Side-chain swaps in a nanobody against a MarR-type protein

The starting design is a 112-residue nanobody, modelled against a largely helical patch of a bacterial protein with a MarR-type helix-turn-helix domain. All structures and binding outcomes here are computed, not measured.

Target sequence: MSEIDAHGRNGDRRDTGENAGQNAGTADDLLLSSQICFAVYSAAHAFNRIYKPLLDRIGLTYPQYLVLLLLWEQDGQTMKTLGQRLYLDSGTLTPLLKRLEAAGLVSRARDAQDERLMRISLTEAGASLREKATPFPHEIVCAAGRPAERLVALRDEILALRDSLHAAAAPDRGAA

Starting nanobody: EVQLVESGGGLVQAGGSLRLSCVASGIDISDDYLAWYRQPPGNERDWVATIGSDQIDYADSVKGRFTVSRDNAKNTLYLQMNSLEPEDTATYYCWDEDNLIWGQGTLVTVSS

Here is the predicted structure of the unmutated complex.
Amino acid sequence: MSEIDAHGRNGDRRDTGENAGQNAGTADDLLLSSQICFAVYSAAHAFNRIYKPLLDRIGLTYPQYLVLLLLWEQDGQTMKTLGQRLYLDSGTLTPLLKRLEAAGLVSRARDAQDERLMRISLTEAGASLREKATPFPHEIVCAAGRPAERLVALRDEILALRDSLHAAAAPDRGAA
Amino acid sequence: EVQLVESGGGLVQAGGSLRLSCVASGIDISDDYLAWYRQPPGNERDWVATIGSDQIDYADSVKGRFTVSRDNAKNTLYLQMNSLEPEDTATYYCWDEDNLIWGQGTLVTVSS
Repeated sequence: MSEIDAHGRNGDRRDTGENAGQNAGTADDLLLSSQICFAVYSAAHAFNRIYKPLLDRIGLTYPQYLVLLLLWEQDGQTMKTLGQRLYLDSGTLTPLLKRLEAAGLVSRARDAQDERLMRISLTEAGASLREKATPFPHEIVCAAGRPAERLVALRDEILALRDSLHAAAAPDRGAA
Repeated sequence: EVQLVESGGGLVQAGGSLRLSCVASGIDISDDYLAWYRQPPGNERDWVATIGSDQIDYADSVKGRFTVSRDNAKNTLYLQMNSLEPEDTATYYCWDEDNLIWGQGTLVTVSS
């Protein structure tokens, strides 16, 4: 308990010093259930649990599915563009793409006009996998137990949070 | 805390053997798509071997010499490396594709 100076008419008691807490310094701010970071972390884990049996049926891991979602939207994107849109560096993205290529779902080629660029294209097999994934968004909405509009709003709030955290974490790299 | 920790690296003479381990904590890696990669000094990270639910695959340069395996009871991925060559010198990394987690690496040096 901290004595509140602005409203502290209860006390002849001196405040006991507390750590400099971020939000009012109450003990409840250090409870795990109060942590936004844990809420996001545990929700991501829960999504993976729901996706895994669905994706196992079509032979994909979740990050591979994210790559295919982007290519189904717009084929022939560069590795740089895919990395930017997925927030993955090349050290993480390259093994995903090589495995998708080995599975016959994508092809990787240097751009004919700029050999610094690697372009990623769907094969016929990769394009046709889209049909097998068509039920997945509905399955996720059902598992979430919320209307799709509410999930879109939640997504937008989470993306805004992510962008703020990225900006705060990179003061010396602001122009990227 | 979720992490993958590799061990078993070290200095070995050409023709020798090493067994690398990758122990997961904070997650269960049973049935995950797991892989070993290696990064030779001054070079990019190269794929070595993969173990999934139904498949095991190896890079051509290590086929017949390296064996990947897992022990789900110990939450551990292994790489048995036999007939080591100086070209196998690298930092070896464990990779969990399902969770996009890299280990911190273990250095293998093969001297002639």

Numbering runs sequentially along each chain, without an antibody scheme. In the binder's CDR3, Glu97 forms a salt bridge with target Arg99, Asp98 pairs with target Lys52, Trp95 meets target Thr92, and Leu100 rests against target Pro63 and Leu96. In CDR1, Ile27 touches target His45, and Tyr33 touches target Thr61 and Arg99. Framework residues Val2, Tyr37 and Trp102 also reach the surface. Each candidate is made from, and compared with, the best design so far, called the incumbent.

1. Q: Rank E97G against the incumbent: which is predicted to bind more strongly? A: The incumbent, by far. Binder Glu97 hydrogen-bonds to target Thr61 and Gln64, lies against Leu96 and pairs with Arg99. Glycine has no side chain for any of this, and the candidate cannot be placed reliably on the target. The likely cause is the loss of an anchor, perhaps along with a floppier CDR3.

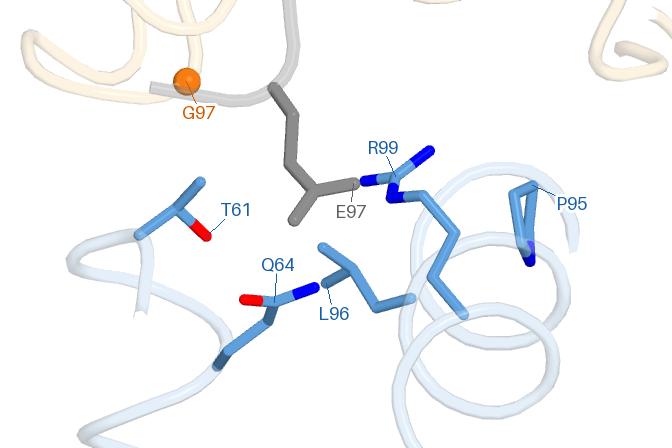
E97G is shown with the old side chain in gray, the new residue in orange, and target Thr61, Gln64, Leu96 and Arg99 in blue. The close-ups each come from a single predicted structure, whose polar contacts are dashed; the text counts only contacts that most of the models share.

2. Q: Does the pair D31N and L100M leave predicted affinity intact? A: It actually raises it. In CDR1, Asp31 only grazes target Lys52, whereas Asn31 makes a backbone hydrogen bond with it. Met100 keeps target Pro63 and trades Leu96 for Tyr62 and Leu88, a hydrophobic cluster that may suit its longer, flexible chain. Binder Val2 and Trp47 also gain contacts. Credit cannot be divided between the swaps, and both enter the new incumbent.

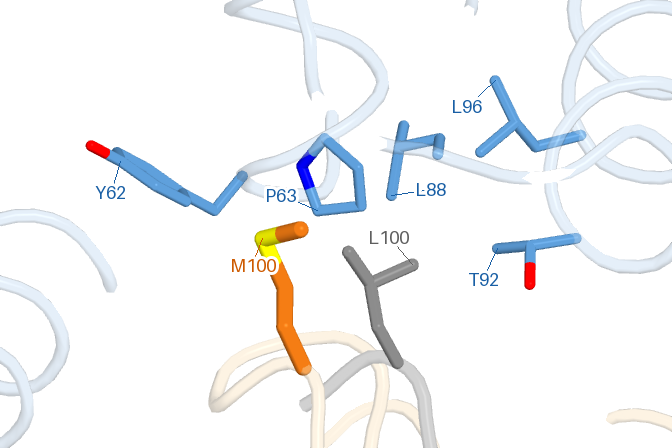
L100M is shown among target Tyr62, Pro63, Leu88 and Leu96.

3. Q: What is the verdict on E97N with N99T? A: Strongly detrimental to predicted binding. Asparagine at binder position 97 is shorter than glutamate and has no charge to offer target Arg99. Binder Asn99, also in CDR3, only brushes target His45, Asn48 and Arg49 before the swap. No trustworthy pose emerges, so the new contacts are unknown. Losing Glu97 could be enough, although threonine may contribute.

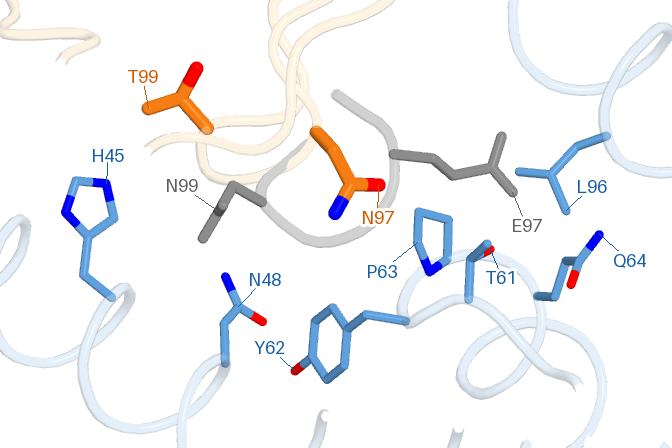
E97N and N99T are shown near target His45, Asn48, Thr61, Pro63 and Gln64.

4. Q: Is my colleague right that E97K should bind more poorly than the incumbent? A: Yes, predicted binding is far weaker. The incumbent's Glu97 sits against target Thr61 and Pro63, with its negative charge paired to Arg99. Lysine would bring a positive charge to that arginine, probably turning attraction into repulsion. The modelling finds no convincing arrangement for the complex.

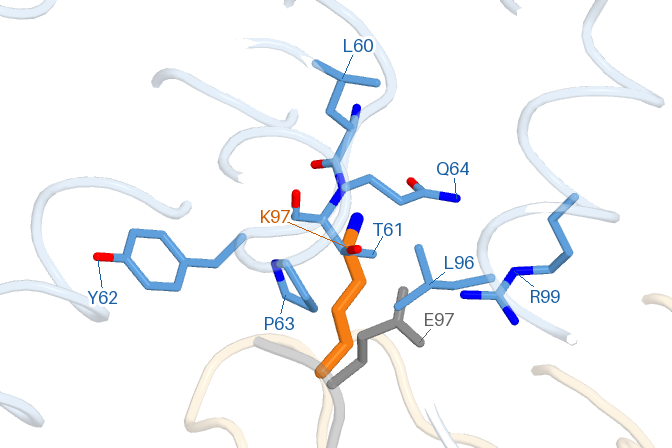
E97K, laid onto the earlier design's pose, is shown beside target Thr61, Pro63 and Arg99.

5. Q: Are N31E and E97V tolerated together without loss of predicted affinity? A: No, much of it is lost. Binder Asn31 gives way to an acid where it bonds with target Lys52. Valine at 97 can neither hydrogen-bond to target Thr61 through its side chain nor pair with Arg99. The candidate's placement is too uncertain to read, so Glu31 cannot be judged separately.

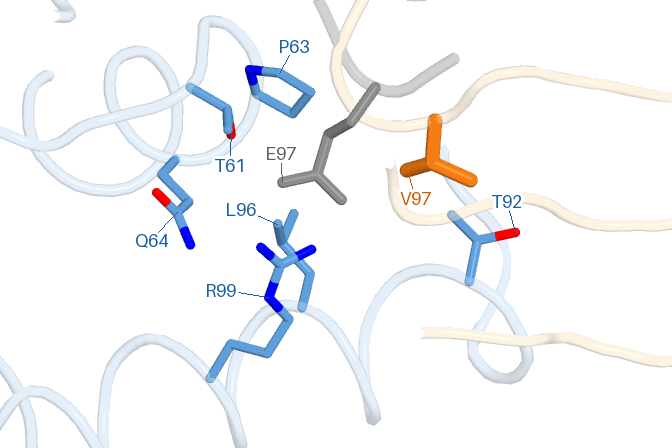
E97V is shown near target Thr61, Pro63, Leu96 and Arg99.

6. Q: Can the Y33F candidate out-bind the incumbent? A: Yes, it is predicted to. In the incumbent, binder Tyr33 leans on target Thr61 alone, while Phe33 lies against both Thr61 and Arg99. The swap removes only a hydroxyl, so a plain ring may settle more comfortably here. Tyrosine also reaches Arg99 in the starting design, however, so the contacts explain the gain only partly. Phe33 is carried forward.

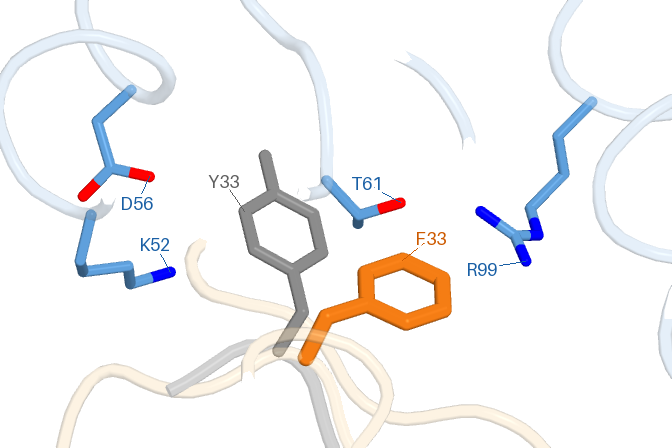
Y33F is shown with target Lys52, Asp56, Thr61 and Arg99.

7. Q: Between D98S and the incumbent, which is expected to bind more strongly? A: The incumbent, by a wide margin. Binder Asp98 lies against target Lys52 and forms a salt bridge with it. The small, neutral serine merely skims target Asn48, Lys52 and Tyr62, and neighbouring binder Asn99 loses its hydrogen bond to target Arg49. The charge pair probably helps hold this stretch of CDR3 in place.

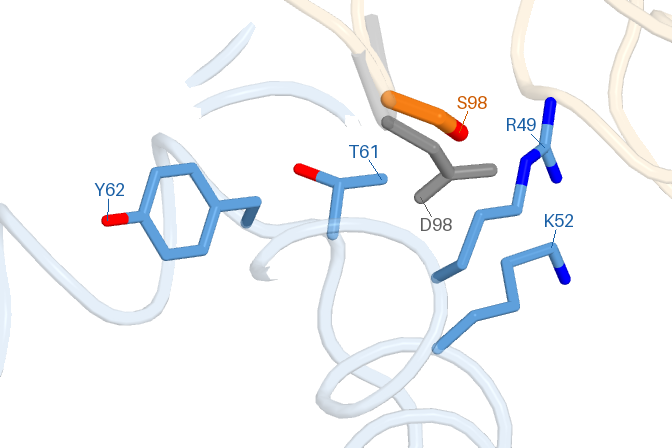
D98S is shown near target Arg49, Lys52, Thr61 and Tyr62.

8. Q: Does predicted affinity stay intact with E97I and D98N? A: No, it drops steeply. These swaps remove both CDR3 acids, the partners of target Arg99 and Lys52. Isoleucine is nonpolar, and asparagine keeps aspartate's shape without its charge. No dependable pose results, which fits the loss of the salt bridges but does not apportion the damage.

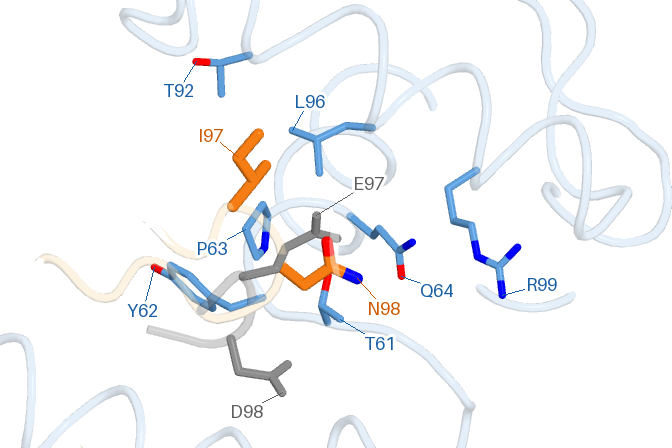
E97I and D98N are shown with target Thr61, Tyr62, Pro63 and Arg99.

9. Q: What is the verdict on F33Y with N99Q? A: Detrimental, the prediction says. Binder Tyr33 keeps the ring's contacts and adds a hydrogen bond to target Arg99. The longer Gln99 retains Asn99's backbone bond with target Asn48 but switches its other hydrogen bond from Arg49 to His45. These contacts do not clearly explain the decline. Undoing the favorable Y33F swap plausibly accounts for some of it, leaving glutamine's effect unknown.

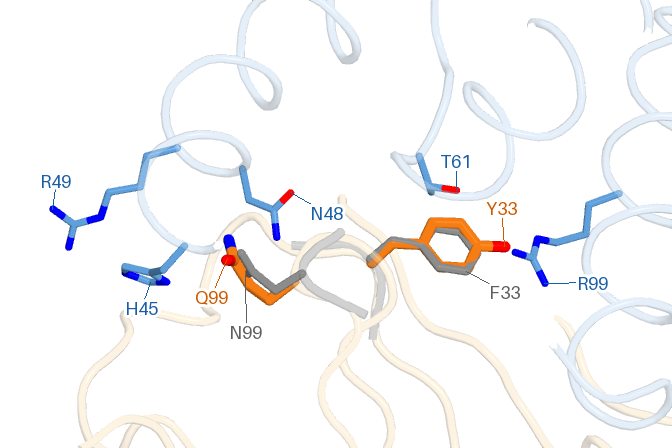
F33Y and N99Q are shown with target His45, Asn48, Arg49, Thr61 and Arg99.

10. Q: My colleague expects D32G with D98E to bind more poorly than the incumbent; do you agree? A: Yes, and the predicted loss is large. In CDR1, glycine gives up Asp32's salt bridge with target Arg49. Glu98 still pairs with target Lys52, but its longer side chain comes close to the like-charged target Asp56. The pose shifts, binder Asn99 loses its bonds with target Asn48 and Arg49, and binder Trp102 leaves target Thr92. Either swap could be responsible.

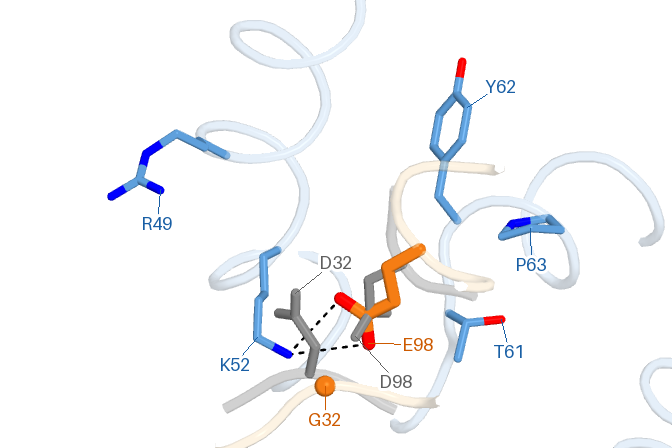
D98E and D32G are shown with target Arg49, Lys52, Thr61 and Tyr62.

11. Q: Are I27W and S53K tolerated without loss of predicted affinity? A: Yes, and it even improves. The incumbent's Ile27 has no lasting hold on the target, whereas Trp27 lies against target His45 and Arg49. A broad aromatic ring is well suited to histidine and arginine neighbours. Binder Asn99 gains a hydrogen bond to His45 as binder Ile101 loses touch with it. Position 53, in CDR2, makes no stable contact as serine or lysine. Tryptophan is the likelier contributor, though untested alone, and both swaps are kept.

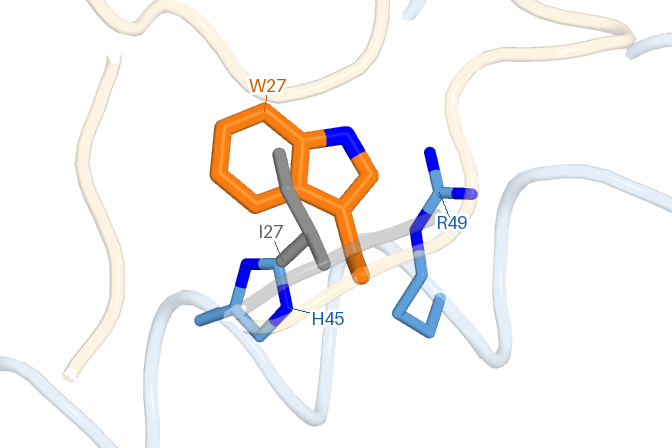
I27W is shown beside target His45 and Arg49.

12. Q: Can a candidate with W27I and N31R out-bind the incumbent? A: No, it is predicted to fall short. Binder Ile27 gives up the ring's contacts with target His45 and Arg49, and binder Asn99 loses its bond to His45. Arg31 preserves the backbone bond with target Lys52. Since Lys53 remains, the result supports a role for Trp27, although placing arginine near a lysine may also carry a cost.

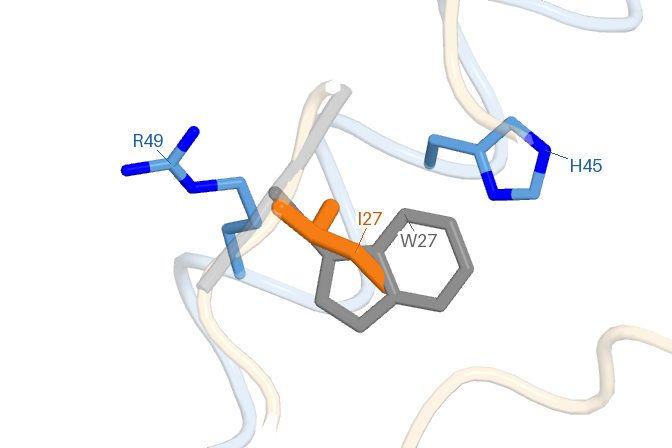
W27I is shown next to target His45 and Arg49.

13. Q: Rank D32N with M100L against the incumbent: which has stronger predicted binding? A: The incumbent is far ahead. Neutral Asn32 forfeits the salt bridge with target Arg49 and only grazes Lys52. Leu100 keeps target Tyr62 and Pro63 but misses Leu88. Binder Gly26 gains a backbone bond with Arg49, yet Trp27 leaves target His45 and Asn99 loses its bonds to both. Asp32 may organize this corner by holding Arg49, but neither swap is isolated.

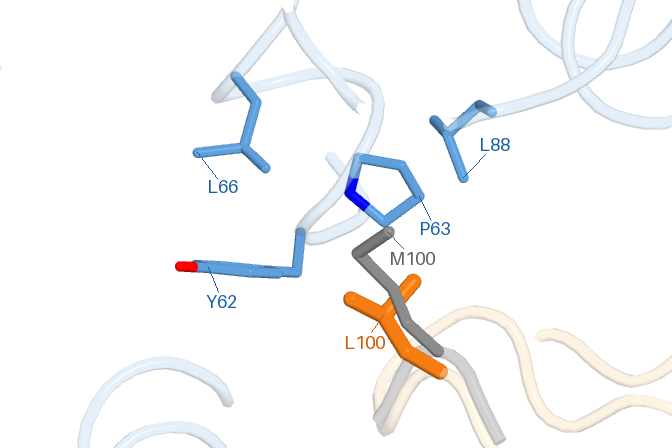
M100L is shown among target Tyr62, Pro63, Leu66 and Leu88.

14. Q: Does D98N leave predicted affinity intact? A: No, it falls sharply. Binder Asn98 still touches target Lys52, and now Thr61, but cannot form a salt bridge. Elsewhere, binder Asn31, Tyr37 and Asn99 lose contacts with target Lys52, Pro95 and His45, respectively. Because asparagine is nearly aspartate's size, this single swap suggests that the charge itself matters.

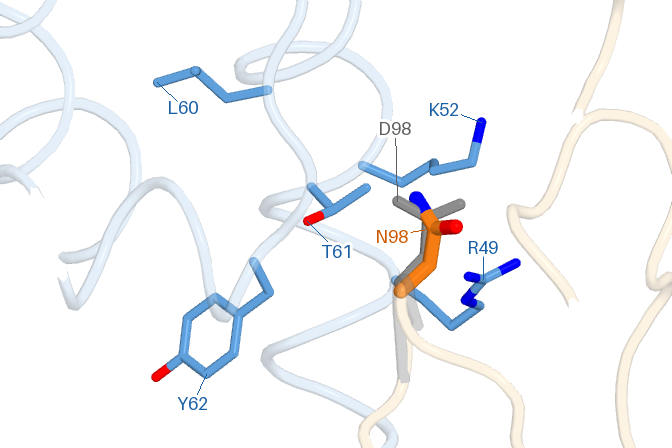
D98N is shown with target Arg49, Lys52, Thr61 and Tyr62.

15. Q: What is the verdict on W95Y with D98I? A: Highly detrimental to predicted binding. Tyrosine shrinks the CDR3 ring that meets target Thr92, and isoleucine leaves target Lys52 without its acidic partner. The complex cannot be modelled with any certainty. Losing Asp98 could suffice, so this says little about Tyr95.

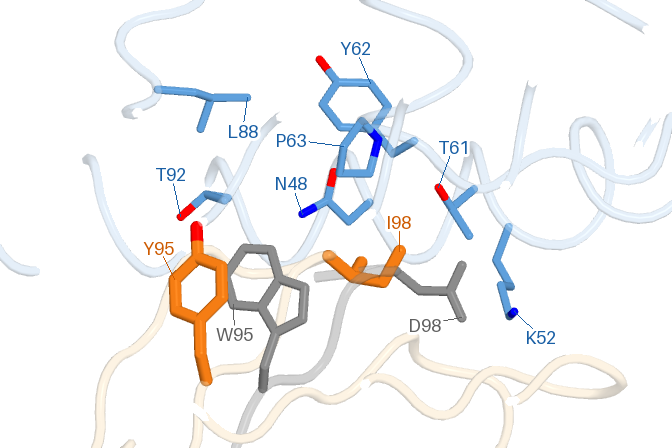
D98I and W95Y are shown near target Lys52, Tyr62, Leu88 and Thr92.

The best design overall is candidate 11, carrying I27W, D31N, Y33F, S53K and L100M. Its interface is modelled confidently, and its predicted binding is far better than the starting design's.

Final nanobody: EVQLVESGGGLVQAGGSLRLSCVASGWDISNDFLAWYRQPPGNERDWVATIGKDQIDYADSVKGRFTVSRDNAKNTLYLQMNSLEPEDTATYYCWDEDNMIWGQGTLVTVSS

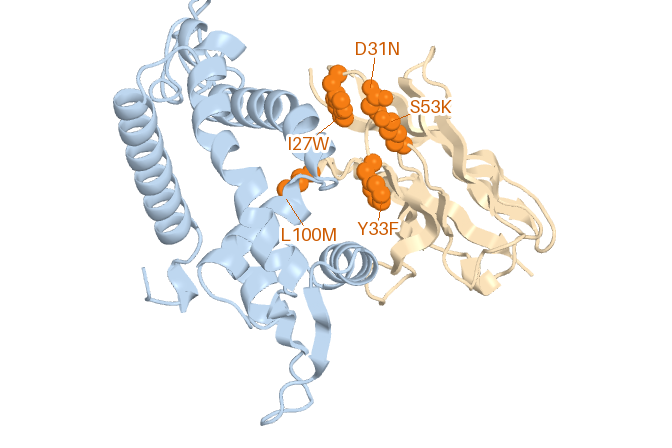
The whole final complex shows the target in pale blue and the binder in pale orange, with side chains that differ from the start as orange spheres.

Against this target, the predictions favor acids facing its basic residues: binder Glu97 for Arg99, Asp98 for Lys52 and, on evidence from paired swaps only, Asp32 for Arg49. Around these, they favor phenylalanine at 33, against target Thr61 and Arg99. With less certainty, they favor tryptophan at 27 for target His45 and Arg49, flexible methionine at 100 for target Tyr62, Pro63 and Leu88, and asparagine at 31 and 99 for hydrogen bonding. They argue against neutralizing the acids, reversing the charge at 97, or restoring the hydroxyl at 33. Lengthening the acid at 98 also looks risky, with target Asp56 nearby.